Target, the Helicobacter pylori small ribosomal subunit protein uS9: MRKIYATGKRKTAIAKVWLTPGKGGLSINEQSLNQWLGGHEAIKMKVMQPLLLTKQEQSVDIKAVVFGGGYSAQAEALRHGISKALNAYDIAFRAILKPKGLLTRDSRVVERKKYGKRKARRSPQFSKR

Starting antibody Fv: VH: EVQLVQSGAEVKKPGSSVKVSCKASGGSLRFYIISWVRQAPGQGLEWMGVIVLVLDETNYAQKFQGRVTITADESTSTAYMELSSLRSEDTAVYYCARKSITKREGRSWGQGTLVTVSS VL: NFMLTQPHSVSESPGKTVTISCTRSSGSIDDDEVQWYQQRPGSAPTTVIYENDKRPSGVPDRFSGSIDSSSNSASLTISGLKTEDEADYYCQSMDLETLYMVFGGGTKLTVL

The site is a set of target strands carrying I14, K16, W18, V65 and F67, bordered by loops that include T12, N29, E30 and G69. Binder residues are marked VH or VL, unmarked residues belong to the target, and numbering is sequential along each chain. All structures and shifts in binding are computed predictions, unconfirmed by measurement. Each round alters the parent sequence, the best design up to that point.

Q: VL E33 rests against T12 and hydrogen-bonds to both T12 and the G69 backbone. What does VL E33H do?

A: Predicted binding is greatly reduced, and the change is dropped. No reliable pose emerges, but a plausible reason is that histidine's ring cannot reproduce the hydrogen bonds of a flexible glutamate.

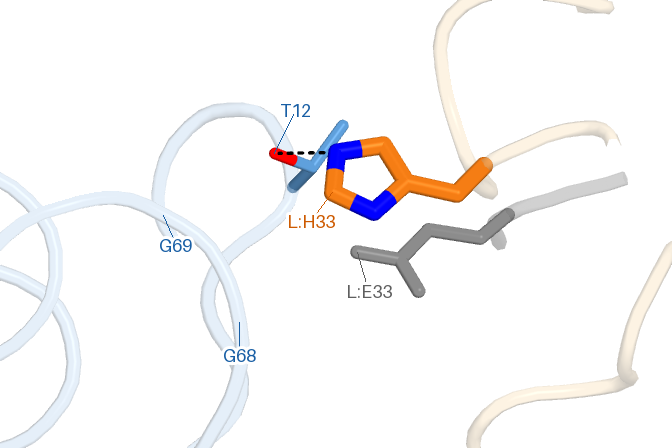
VL E33H is shown with the old side chain gray, the new one orange, and target T12, G68 and G69 blue. Throughout, dashed lines are the polar contacts of just the one model drawn; the text counts only contacts that most of the models share.

Q: VH I34 has no steady target contact, VH I101 lies against F67, and VL E97 touches I14 while its backbone hydrogen-bonds to K16. What follows from VH I34Y, VH I101L and VL E97D?

A: Predicted binding is about unchanged, so the parent sequence stays. Both contacting positions keep their partners, and VL D97 adds a salt bridge to K16. As the pose shifts, VH E57 trades K16 for K128, VH I33 leaves F67 and VH V54 leaves E30, so gains and losses may cancel.

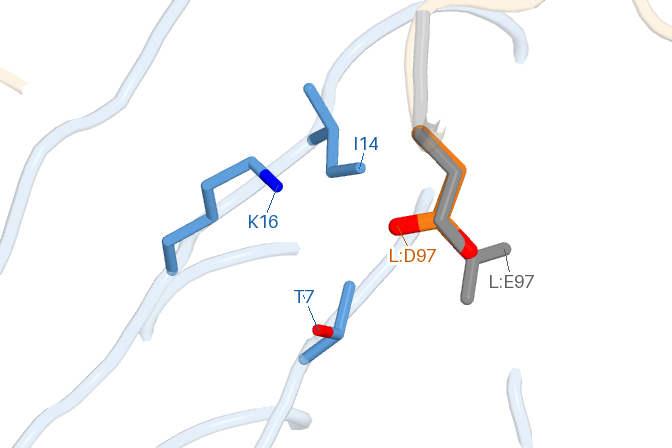
VL E97D appears beside target T7, I14 and K16, with the old binder laid onto the new pose.

Q: VH F31 leans on N29 and E30, VH I33 meets F67, and VL G27 has no lasting contact. How do VH F31Y, VH I33W and VL G27W fare together?

A: This variant is expected to be a much weaker binder and is discarded. It cannot be placed confidently on the target. All three residues grow, which suggests crowding, though this round cannot assign blame.

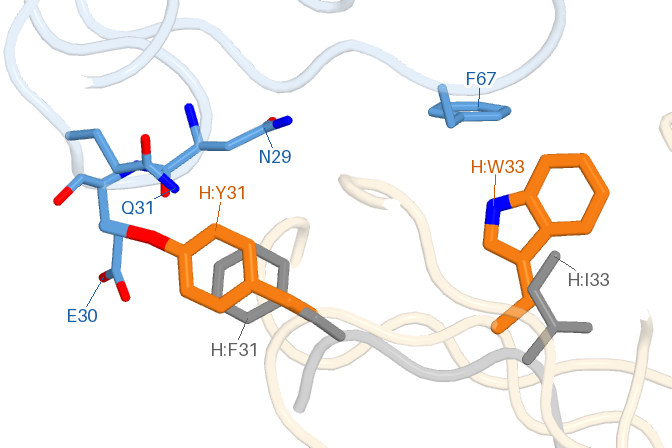
VH F31Y and VH I33W are drawn with target N29, E30 and F67.

Q: VH R104, in CDR-H3, only grazes G69 and G70. What happens with VH R104Q?

A: Predicted binding is essentially unchanged, and arginine stays. Glutamine hydrogen-bonds to the G69 backbone, and a shifted pose brings VH Q62 and VL N1 to R122. An added hydrogen bond may gain little when it replaces one to water.

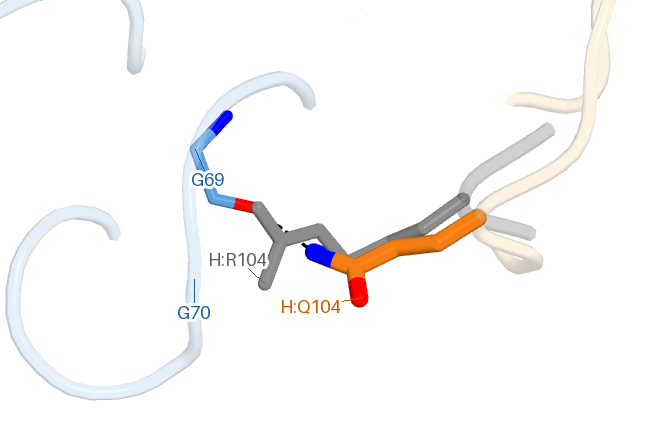
VH R104Q is shown near target G69 and G70.

Q: VH T102, in the same loop, brushes N29. What is the effect of VH T102V?

A: It is expected neither to help nor to hurt appreciably, and is not kept. Valine settles against N29, but VH V54 loses E30, VH E57 loses its K16 salt bridge, and VL E97 loses I14. These losses may offset the closer packing.

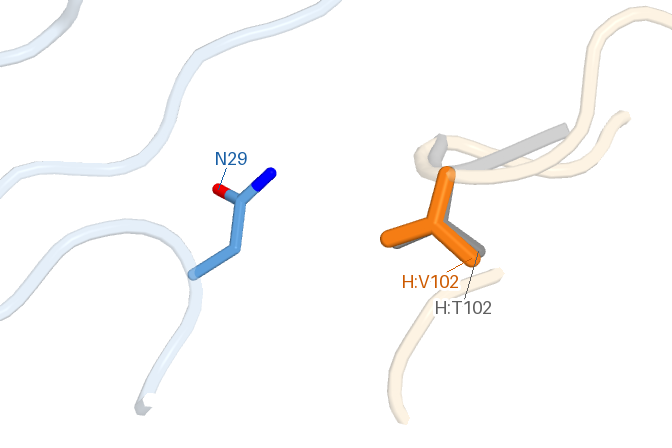
VH T102V appears next to target N29.

Q: VH R104 skims G69 and G70, VL E33 hydrogen-bonds to T12 and G69, and VL Y100 has no steady partner. What comes of VH R104W, VL E33N and VL Y100H?

A: The set is expected to hurt badly and is dropped. Without a dependable pose, the cause is uncertain. Asparagine, shorter than glutamate and uncharged, might forfeit the VL E33 bonds, but the other changes could also contribute.

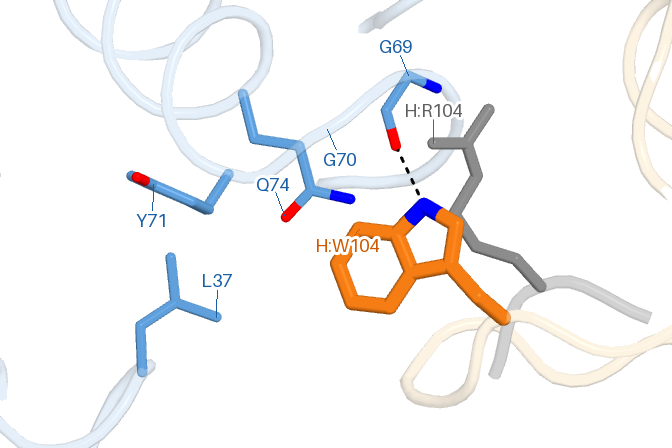
VH R104W is drawn among target L37, G69, G70, Y71 and Q74.

Q: VH F31, in CDR-H1, sits against N29 and E30. What does VH F31Y do alone?

A: Predicted binding is sharply reduced, so the parent sequence stands. There is no trustworthy pose to inspect. Tyrosine adds only a hydroxyl, which may lack room or a bonding partner by this target loop. This change could by itself account for round 3.

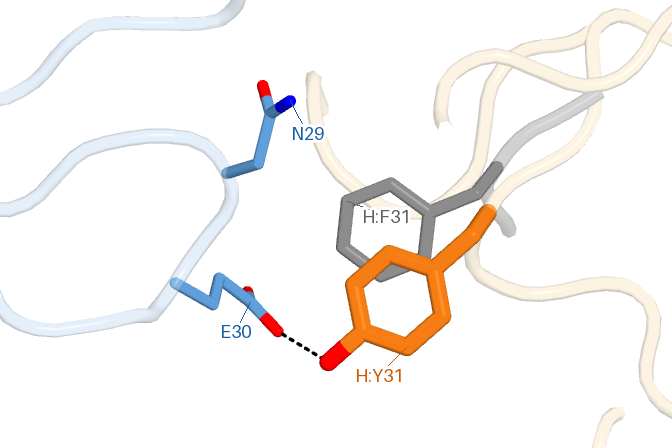
VH F31Y is shown beside target N29 and E30.

Q: VL L96, in CDR-L3, contacts I14 and F67. How does VL L96F compare?

A: Predicted binding is roughly unchanged, and leucine remains. Phenylalanine keeps both contacts and adds a backbone hydrogen bond to K16. The binder shifts to reach Q125 and R129, but the VH I33, VH V54 and VH E57 contacts with F67, V65 and K16, respectively, disappear. The larger ring seems merely to redistribute contacts.

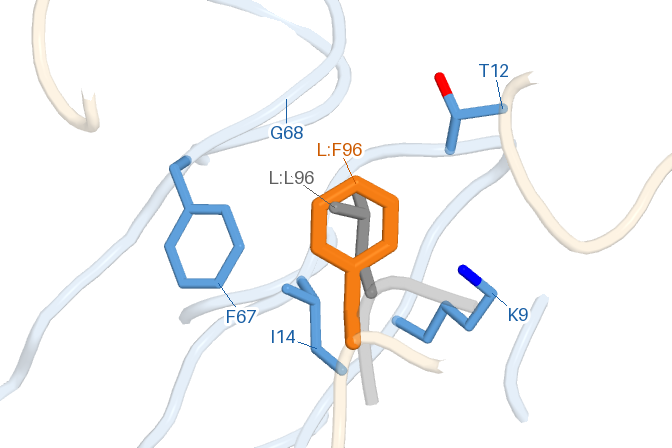
VL L96F appears with target K9, T12, I14 and F67.

Q: VH I101 rests on F67. What about VH I101L by itself?

A: With predicted binding about unchanged, it is not carried forward. Leucine still meets F67, suggesting that either aliphatic shape serves. The pose moves, giving VH D56 and VH E57 salt bridges to K128 and R129 while separating VH I33 from F67 and VL E97 from I14.

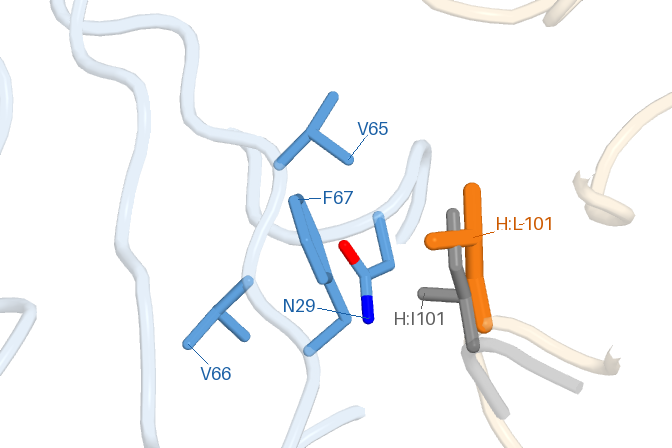
VH I101L is drawn with target N29, V65 and F67.

Q: VL E97 contacts I14 and, through its backbone, K16, while VL Y100 and VL V102 lack steady contacts. What results from VL E97W, VL Y100Q and VL V102Q?

A: The design is expected to be a far weaker binder and is set aside. Its pose is unresolved. Tryptophan may be too bulky against the strands, or the glutamines may unsettle CDR-L3.

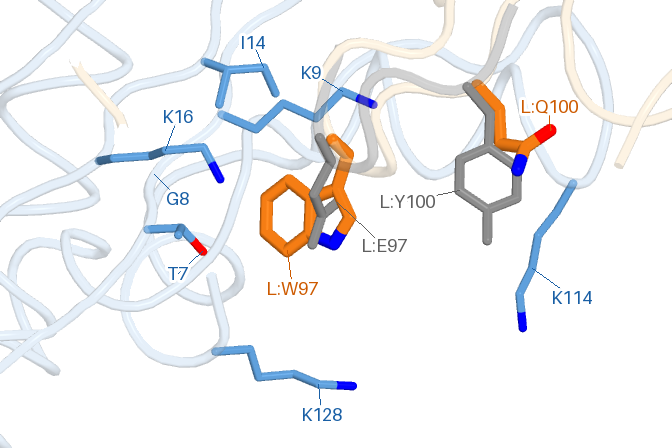
VL E97W and VL Y100Q are shown with target residues including T7, K9, I14 and K16.

Q: VH R30 lies against E30 and forms a salt bridge with it, VH F31 touches N29 and E30, and VL G27 has no regular partner. What do VH R30H, VH F31H and VL G27V do?

A: Together they are expected to hurt severely, and the parent sequence is retained. No convincing pose is found. Histidine is shorter than arginine and mostly neutral, so losing the salt bridge is one possible cause, though no change is isolated here.

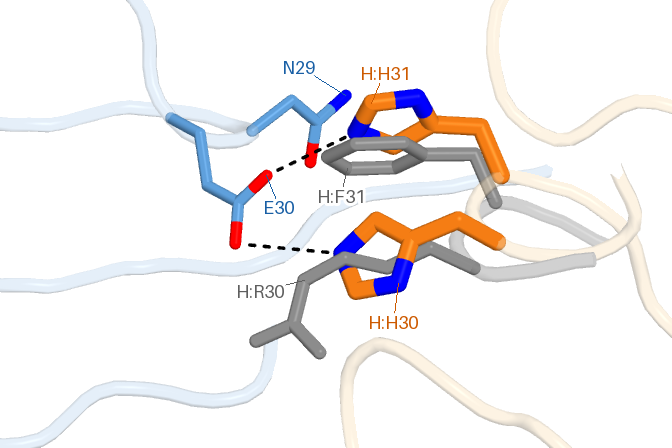
VH R30H and VH F31H appear beside target N29 and E30.

Q: VH I33, in CDR-H1, presses on F67. How does VH I33F fare?

A: Predicted binding is improved, and this becomes the parent sequence. Phenylalanine still contacts F67, while a shift in pose costs the VH V54 contact with E30 and the VL E97 backbone bond to K16. The contacts alone do not explain the gain, but two aromatic rings may fit together more closely.

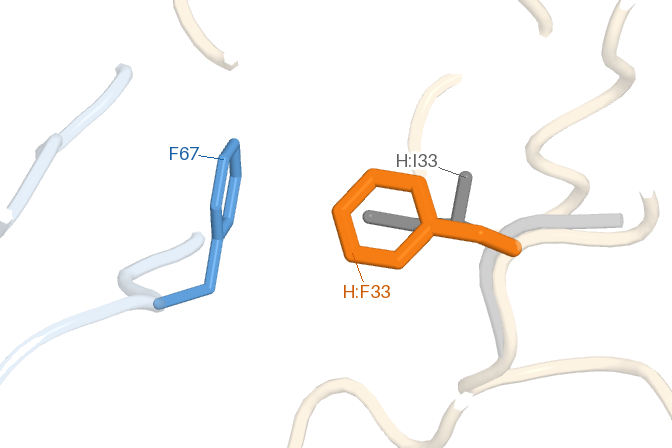
VH I33F is drawn with target F67.

Q: VH F31 still lies against N29 and E30. What does VH F31H do in this parent sequence?

A: It is expected to help, and is carried forward alongside VH I33F. Histidine touches E30 and hydrogen-bonds to it, and VH V54 regains E30. A compact polar ring probably suits this polar loop where the longer tyrosine does not. This points toward the other changes in round 11, although the parent sequence differs.

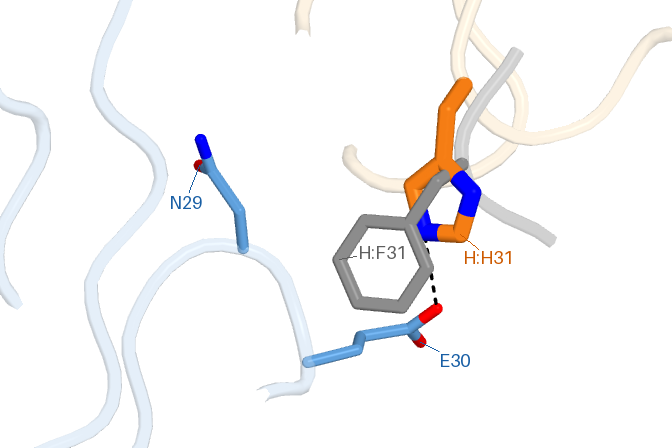
VH F31H is shown next to target N29 and E30.

Q: VH H31 touches and hydrogen-bonds to E30. VL E97 now lies against K9, with a salt bridge to it and a backbone bond to K16, and VL T98 has no steady contact. What follows from VH H31L, VL E97L and VL T98I?

A: The result is expected to be a stronger binder, and all three changes are kept. VL L97 nestles against T7 and I14, VH L31 only grazes N29 and E30, and VL I98 makes no lasting contact. Nonpolar packing on the strands may outweigh the lost polar bonds, but no single change can be credited.

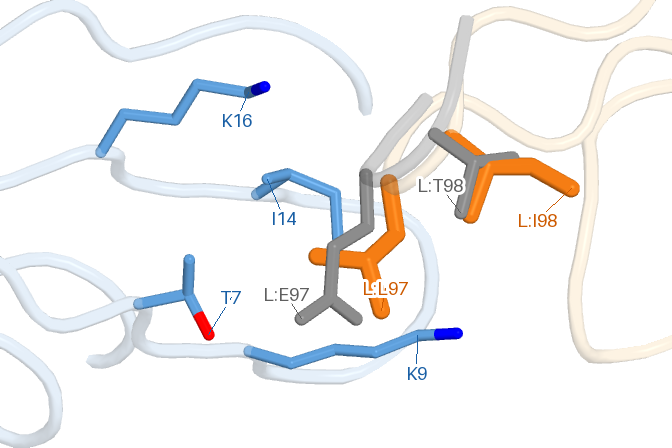
VL E97L and VL T98I appear with target T7, K9, I14 and K16.

The best design overall carries VH F31L, VH I33F, VL E97L and VL T98I, has a confidently modelled interface, and is expected to be a far stronger binder than the start: VH: EVQLVQSGAEVKKPGSSVKVSCKASGGSLRLYFISWVRQAPGQGLEWMGVIVLVLDETNYAQKFQGRVTITADESTSTAYMELSSLRSEDTAVYYCARKSITKREGRSWGQGTLVTVSS VL: NFMLTQPHSVSESPGKTVTISCTRSSGSIDDDEVQWYQQRPGSAPTTVIYENDKRPSGVPDRFSGSIDSSSNSASLTISGLKTEDEADYYCQSMDLLILYMVFGGGTKLTVL

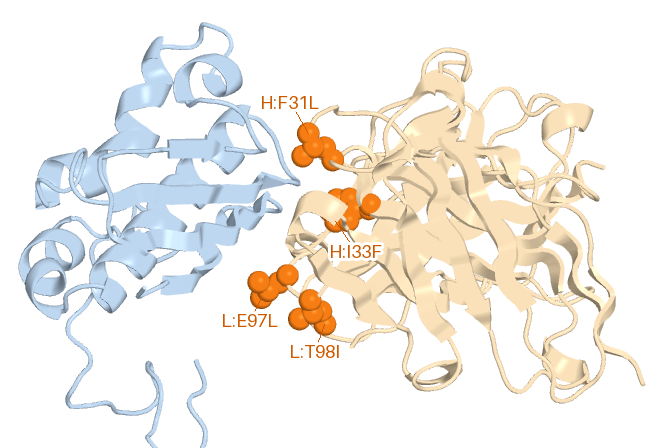
The final complex shows the target pale blue, the binder pale orange, and side chains that differ from the start as orange spheres.

The predictions favor a binder that covers the target's strands with nonpolar side chains. F67 is central, met by an aromatic ring at VH 33 and aliphatic residues at VH 55, VH 101 and VL 96. VH V54 and VH L55 cover V65, the latter also reaching K16 and W18, and leucine at VL 97 lies on T7 and I14. Around this patch, the favored design keeps charged partners: VH R30 for E30, VH E57 for K16, and VL E33 for T12 and the G69 backbone. VH 31 appears to suit a modest side chain, histidine or, as tried with other changes, leucine.

The predictions argue most directly against tyrosine at VH 31 and histidine at VL 33. Replacing VH R30, or putting tryptophan at VH 33, VH 104, VL 27 or VL 97, also looks risky, though that evidence comes only from combined changes.